The target is a MaoC-like domain-containing protein from Diacronema lutheri.

Target sequence: MAVQIARRLPAVLSVGDVALASRILRAEDVRAFGELASDFNPLHFDAEFAARSRFGRPVVHGMLYATIFNAIIAVSLPGAVHVSQAFEFRLPVFVGDEITARLEVRSVVQAHRLVSFAESCVNQRGEEVLTGSASLMAPRRFLRPLKERGV

Starting minibinder: MDAQAIVTKIGPDRFRIELQAFDISFDDDDDDDDDDLDGADFYFASQLFEVEAPGISLADMRARAKEQAEEFRKRIEEALQ

Structure prediction before any mutation:
């Protein structure tokens, strides 16, 4: 299932702006990510191995569904470059879960072209599975109002 | 070098705090291309933590965090000397 973007960031960013996107995580997505990332940890793929873990069954790679943030950024802020990214993985995610990612603009420092976001992911039960933050350098067109025009 | 604090309330008495210190510059000769991030010279450091602070308003937490951000910036500047 491709990422479904329910709300893009606006063309010019202000503190409090929110973007939302979701993805249903399928077994083929986990296999494709494992191949791309060379991440074949049996925790993600082997039911018997995962059954002995505290999760009880295979978990989806946290780095897989965290890419929903990148999908939002790519669509909303072409040309922006990540400076910093931090994640805390709060709860396991399993195949079949629907993950909704939320970005909220927390800071815009126009002089440095720096934008910072609060990030979170929730599952279909409303449980927060990931929290984090991101800071980007963004092209000035996204950070600066049009030159003040007489109104 | 500048600093800021970003405070998010994540529960009734709980806050997520990010302290940042940064110095980001761009080539001055490229006035006509606001979209070009090439040639950026930058330093960025951050510290991220959560606190339980019963009875503290978001506004008061922001004020405390701003002070911590300035202290963070000073530590970074001293380490870079």
């Amino acid at each position: 299932m491709a990422v479904q973007i329910a709300r893009r960031l606006p063309a010019v960013l202000s503190v409090g702006d929110v973007a939302l996107a979701s993805r249903i995580l399928r077994a083929e997505d986990v296999r494709a990510f494992g191949e791309l990332a060379s991440d074949f940890n049996p925790l993600h793929f082997d039911a018997e191995f995962a059954a002995r873990s505290r999760f009880g069954r295979p978990v989806v790679h946290g780095m897989l569904y965290a890419t929903i943030f990148n999908a939002i950024i790519a669509v909303s802020l072409p040309g922006a470059v990540h400076v910093s990214q931090a994640f805390e993985f709060r709860l396991p995610v399993f195949v079949g879960d629907e993950i909704t990612a939320r970005l909220e603009v927390r800071s815009v420092v126009q002089a440095h072209r720096l934008v910072s976001f609060a990030e979170s992911c929730v599952n279909q039960r409303g449980e927060e599975v990931l929290t984090g933050s991101a800071s980007l350098m963004a092209p000035r067109r996204f950070l600066r109002p049009l030159k003040e025009r007489g109104v | 070098m500048d600093a800021q604090a970003i405070v998010t309330k994540i529960g009734p008495d709980r806050f997520r705090i990010e302290l940042q210190a940064f110095d980001i510059s761009f080539d001055d000769d490229d006035d006509d291309d606001d979209d070009d991030l090439d040639g950026a010279d930058f330093y960025f450091a951050s510290q991220l933590f959560e606190v339980e602070a019963p009875g503290i308003s978001l506004a008061d937490m922001r004020a405390r965090a701003k002070e911590q951000a300035e202290e963070f910036r000073k530590r970074i500047e001293e380490a870079l000397q």

Every structure and binding outcome here is computed, not measured in an experiment.

What happens when the binder's aspartate 2 goes to asparagine and its glutamate 18 to serine? Asp2, on the first strand, hydrogen-bonds to target His112, while Glu18, on the second, grazes target Ser133 and Ser135. Predicted affinity decreases, so the starting design remains the current lead. Asn2 keeps the bond and adds packing against His112, but Ser18 has no lasting contact. That loss may be the cost, though the two substitutions cannot be separated.

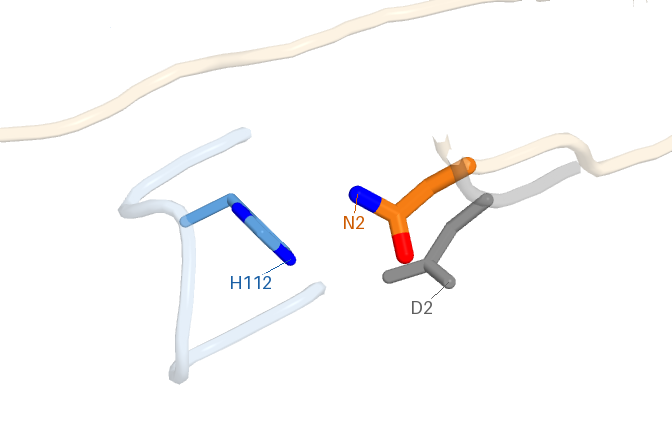
Aspartate 2 to asparagine beside His112, with the old side chain gray, the new one orange and the target blue. Each close-up shows one of several predicted models, with close polar atoms joined by dashes; the text follows the consensus of the predictions, so the two can differ.

How about leucine 48 to glutamine, on the binder's third strand? Leu48 only brushes target Ala86 and Ser133. Predicted binding is about the same, and leucine stays. Gln48 hydrogen-bonds to Ser133, which perhaps just repays the cost of taking a polar group out of water.

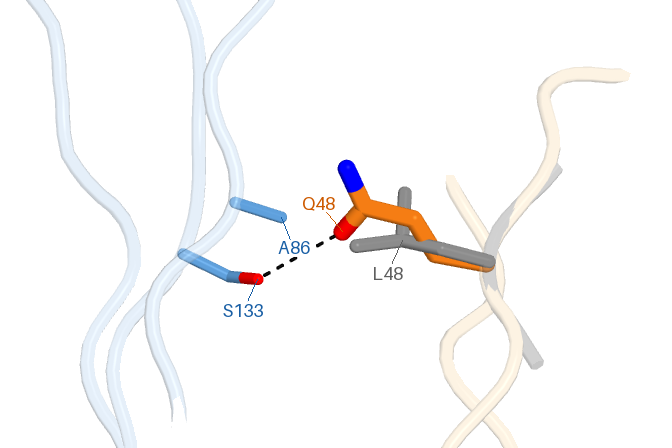
Leucine 48 to glutamine, with target Ala86 and Ser133.

What does changing glutamine 4 to threonine do? This first-strand residue hydrogen-bonds to target Ser107. The step comes out behind in the prediction and is dropped. Threonine seems too short to make the bond, merely skimming target Ser107 and Val109. Target Arg106 also trades its bond with the binder's Val7 backbone for one with Thr8.

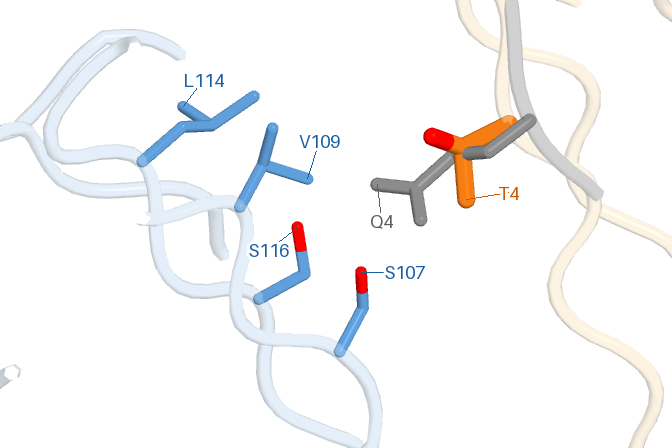
Glutamine 4 to threonine, with target Ser107, Val109, Leu114 and Ser116.

Does aspartate 38 to alanine matter? Asp38 sits in a binder loop without a regular partner on the target. Predicted affinity is essentially unchanged, and the current lead stands. Alanine finds no partner either, which probably explains the tie.

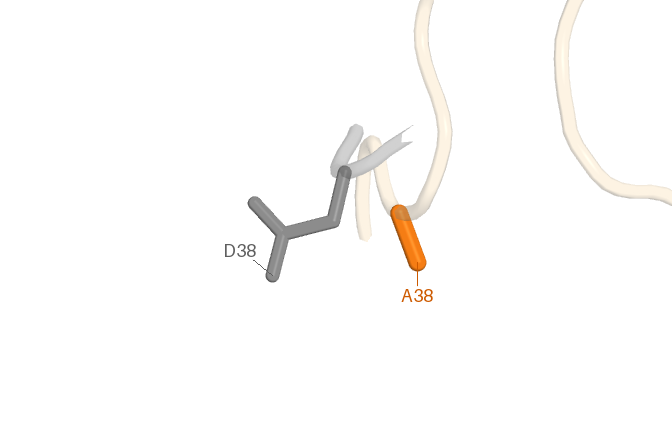
Aspartate 38 to alanine, with no target residue near enough to draw.

What about pairing threonine 8 to arginine with serine 46 to threonine? The binder's Thr8 lightly touches target Arg106 and Ala118, as its Ser46 does target Ser84. The pair draws level in the prediction and is not kept. Arg8 rests against Ala118, Thr46 still only grazes Ser84, and binder Arg16 gains a salt bridge to target Glu88. These added contacts bring no evident net benefit.

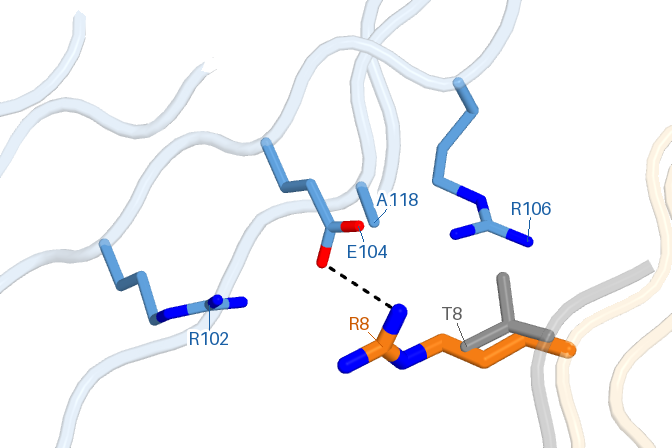
Threonine 8 to arginine, with target Arg102, Glu104, Arg106 and Ala118.

How does phenylalanine 44 to isoleucine fare? The ring, on the binder's third strand, lies against target Val83, Ser84, Leu114 and Ser135. Predicted binding is weaker, so phenylalanine stays. Ile44 reaches only Leu114, and the backbone bond from binder Val7 to target Arg106 is lost. The smaller side chain apparently cannot span this patch.

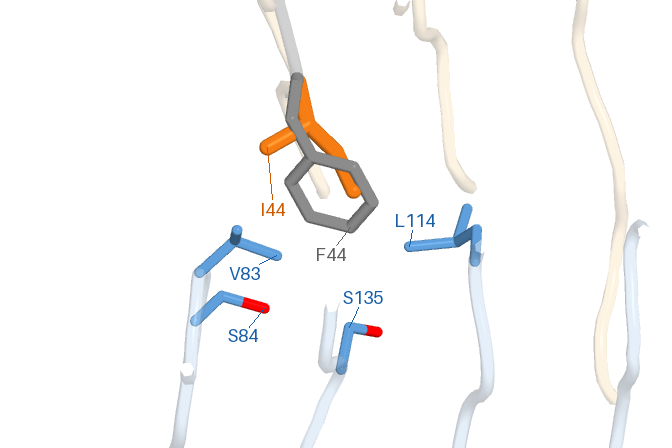
Phenylalanine 44 to isoleucine, with target Val83, Ser84, Leu114 and Ser135.

What comes of glutamate 18 to arginine? Binder Glu18 makes only glancing contact with target Ser133 and Ser135. The substitution is predicted to impair binding and is set aside. Arg18 hydrogen-bonds to target Ser133 and the Ala134 backbone, but binder Val7 loses its bond to target Arg106. That loss or the charge reversal may outweigh the new bonds.

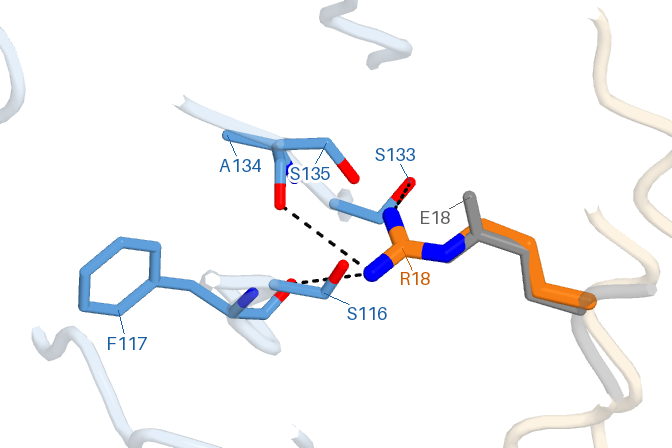
Glutamate 18 to arginine, with target residues including Ser133, Ala134 and Ser135.

What does an added hydroxyl do, in phenylalanine 26 to tyrosine? In the binder's loop, Phe26 leans on target Arg113. Predicted affinity increases, and this design becomes the current lead. Tyr26 hydrogen-bonds to the backbone of target His112 and nestles against His112, Arg113 and Met137, while binder Thr8 gains a bond to target Arg106. The hydroxyl probably anchors the ring where it can cover more surface.

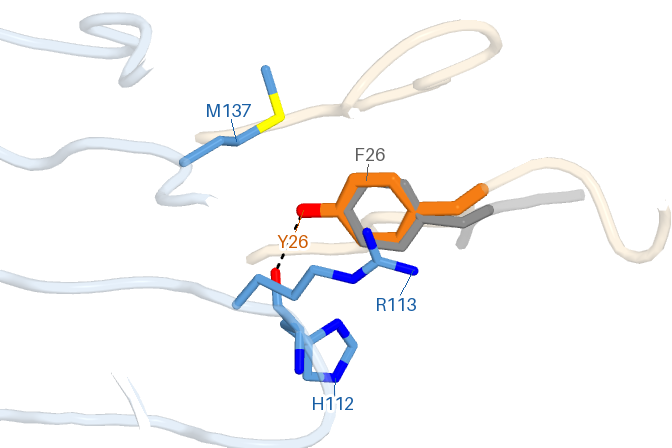
Phenylalanine 26 to tyrosine, with target His112, Arg113 and Met137.

Does moving a branch point matter, as in leucine 48 to isoleucine? Binder Leu48 still just skirts target Ala86 and Ser133. This step comes out ahead in the prediction and is carried forward. Ile48 itself only grazes target Ala86 and Glu88, so the benefit may be indirect. Binder Arg16 now forms a salt bridge with Glu88, and binder Ile6 shifts from target Ser107 to Ser116, although the binder's Ala40 and Phe44 lose some packing.

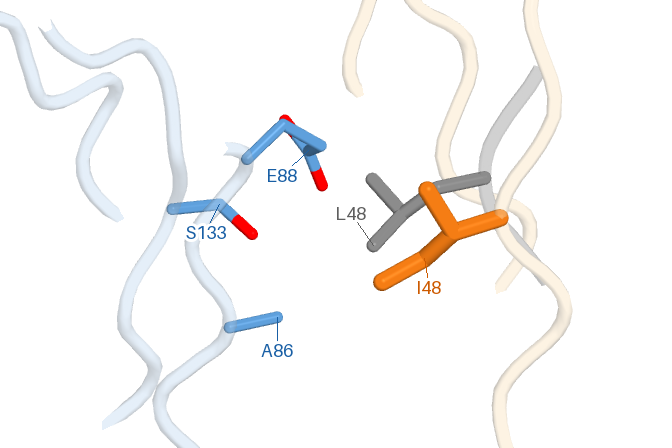
Leucine 48 to isoleucine, with target Ala86, Glu88 and Ser133.

What follows from aspartate 30 to glutamine together with phenylalanine 42 to proline? In the current lead, loop residue Asp30 has no stable target contact, and third-strand Phe42 sits against target Val83. Predicted binding is stronger, and both are kept. Gln30 brushes target Arg140, while Pro42 and nearby Ala40 settle onto target Met137. A closer fit around that methionine is a plausible reason, but neither substitution can be credited alone.

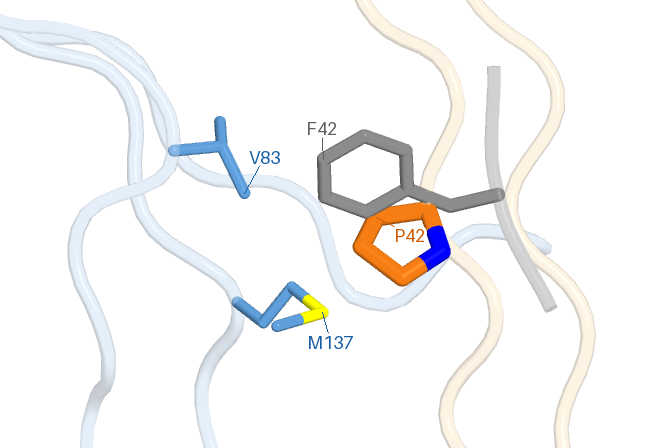
Phenylalanine 42 to proline, with target Val83 and Met137.

And arginine 75 to glutamate, in the binder's helix? Arg75 makes no sustained contact with the target. Predicted affinity decreases sharply, and the substitution is discarded. Glu75 makes none either, yet binder Asp36 loses its backbone bond to target Arg113, and binder Leu37 leaves target Val81 and Pro139. Local contacts do not explain this, though the charge reversal might disturb the binder's aspartate-rich loop.

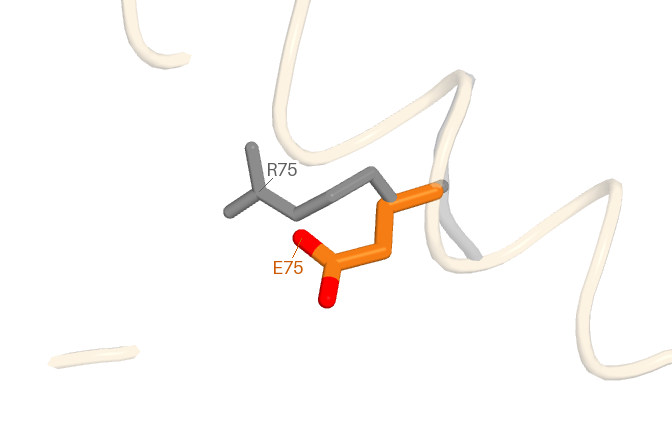
Arginine 75 to glutamate, with no target residue within drawing range.

How does the first strand respond to valine 7 to serine? Val7 hydrogen-bonds to target Arg106 through its backbone. Predicted binding holds steady, and valine is retained. Ser7 makes the same bond, so the side chain seems to matter little here.

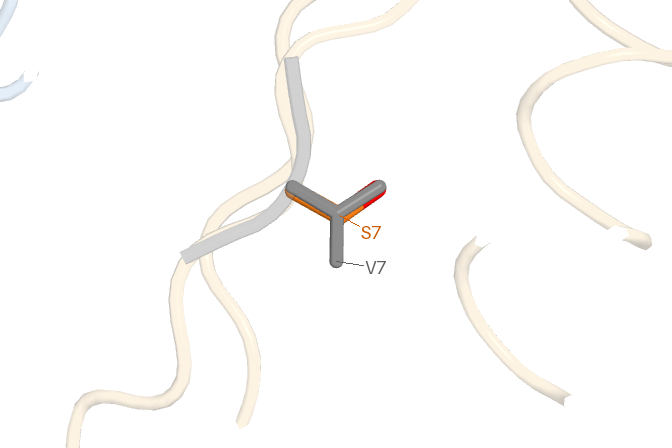
Valine 7 to serine, with no target residue close enough to show.

What is the effect of isoleucine 48 to tyrosine? Binder Ile48 lightly touches target Ala86, Glu88 and Ser133. The variant falls behind in the prediction, leaving isoleucine in place. Tyr48 presses against target Glu88, Gly132 and Ser133 and bonds to the Gly132 backbone, but binder Arg16 loses its salt bridge to Glu88. The large ring may crowd out a more useful neighbor.

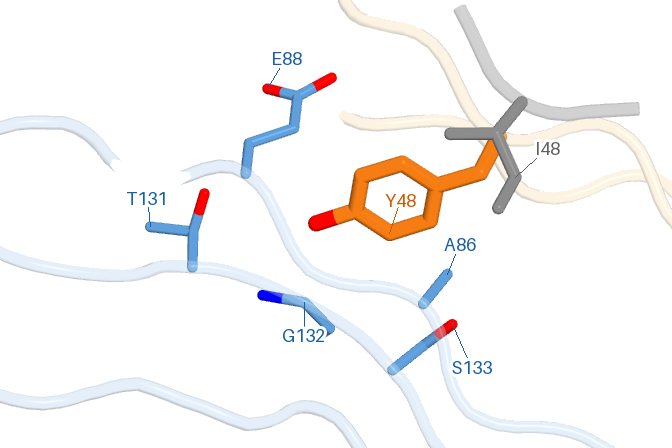
Isoleucine 48 to tyrosine, with target residues including Glu88, Gly132 and Ser133.

What if threonine 8 to glutamate accompanies tyrosine 26 to phenylalanine? Binder Thr8 hydrogen-bonds to target Arg106, and binder Tyr26 engages target His112, Arg113 and Met137. Together they are predicted to impair binding, and neither is adopted. Glu8 forms a salt bridge with Arg106, but binder Val7 loses its bond there, and Phe26 gives up both the His112 backbone bond and Met137. The earlier step at position 26 suggests that the missing hydroxyl contributes.

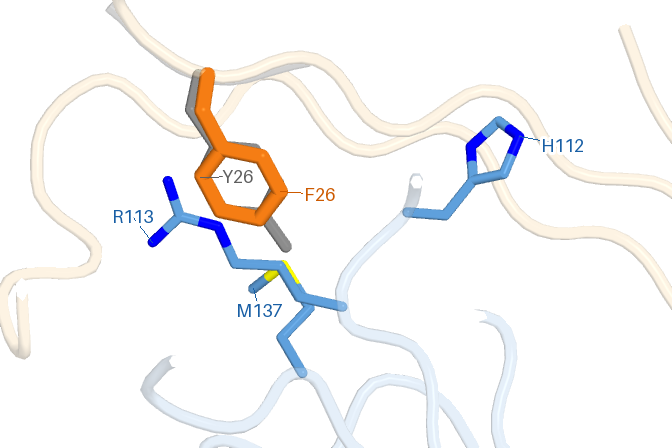
Tyrosine 26 to phenylalanine, with target His112, Arg113 and Met137.

Does a longer acid, aspartate 33 to glutamate, make a difference? Asp33, in the binder's loop, has no consistent target partner. The prediction is roughly a tie, so the current lead stands. Glu33 skims target Pro139 and Arg141, and the binder's Asp29 and Asp36 pick up contacts with target Arg140. These may be too exposed or mobile to add much.

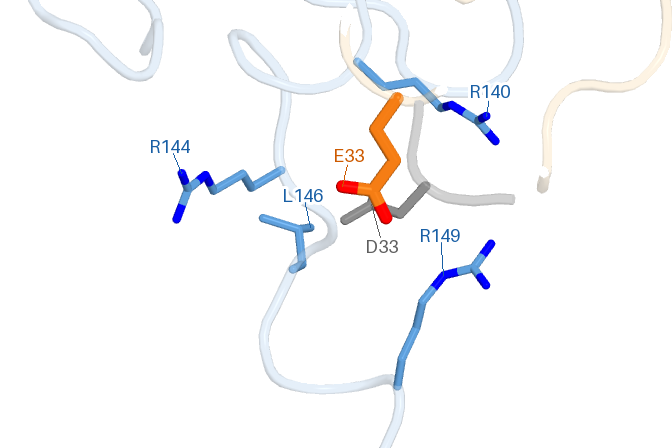
Aspartate 33 to glutamate, with target Arg140, Arg144, Leu146 and Arg149.

How does phenylalanine 44 to tryptophan compare? Binder Phe44 covers target Val83, Ser84, Leu114 and Ser135. Predicted binding is much weaker, and phenylalanine remains. Trp44 covers the same residues, but binder Gln20 loses its bond to target Ser116, and binder Tyr26 loses its hold on target His112. The extra bulk probably displaces neighboring parts of the interface.

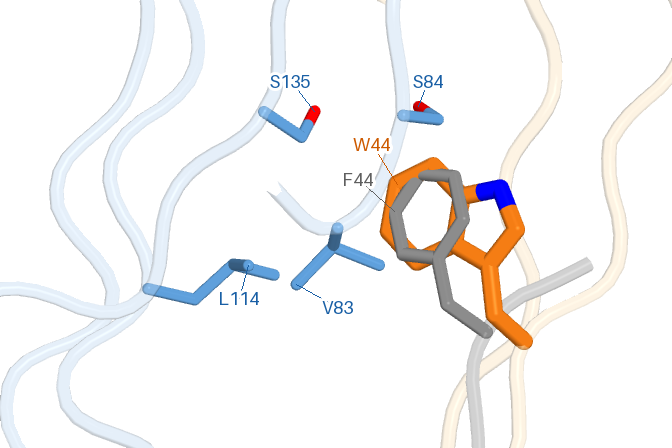
Phenylalanine 44 to tryptophan, with target Val83, Ser84, Leu114 and Ser135.

What do isoleucine 24 to tryptophan and aspartate 33 to glycine do together? Ile24, on the binder's second strand, bonds through its backbone to target His112 and fits against His112, Leu114 and Met137, while Asp33 lacks a steady partner. Predicted affinity decreases steeply, and both are rejected. Trp24 keeps those contacts and adds a bond to the His112 backbone, but binder Tyr26 loses its own bond there, and binder Leu37 slips off target Val81 and Pro139. A competing ring, a looser loop or both could be responsible.

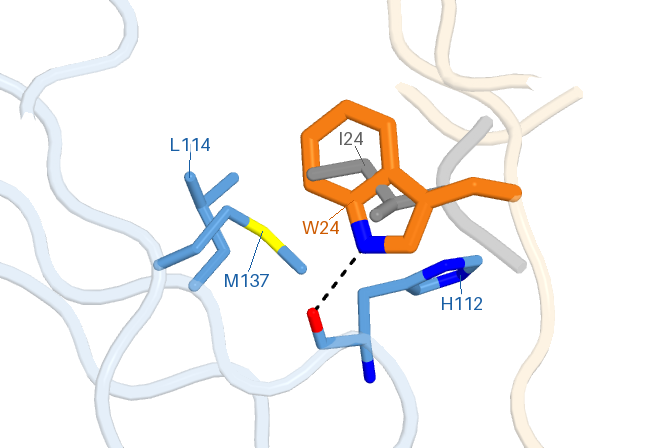
Isoleucine 24 to tryptophan, with target His112, Leu114 and Met137.

The best design overall carries phenylalanine 26 to tyrosine, aspartate 30 to glutamine, phenylalanine 42 to proline and leucine 48 to isoleucine. It comes out far ahead of the start in the prediction, with a confidently modelled interface.

Final sequence: MDAQAIVTKIGPDRFRIELQAFDISYDDDQDDDDDDLDGADPYFASQIFEVEAPGISLADMRARAKEQAEEFRKRIEEALQ

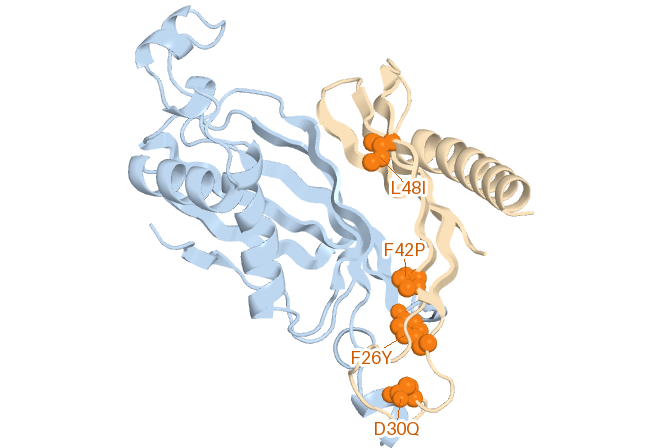
The final complex, with the target pale blue, the binder pale orange and the side chains that differ from the start as orange spheres.

For this target, the predictions favor a closely fitted hydrophobic center. The binder's Phe22, Ile24 and Phe44 gather around target Leu114, and its Leu37, Ala40 and Pro42 around target Met137, though proline was only tried alongside Gln30. Binder position 26 prefers tyrosine, whose hydroxyl can reach the target's His112 backbone. Position 44 prefers phenylalanine to either isoleucine or tryptophan, and position 48 does best with isoleucine, which appears to leave room for binder Arg16 to pair with target Glu88.

Around that center, the predictions favor polar side chains with enough reach, such as binder Gln4 for target Ser107 and binder Gln20 for target Ser116 and Ser135. They argue against large rings at binder position 48 and possibly 24, and against charge reversals at 18 and 75. A new hydrogen bond is best judged by what happens to the contacts around it.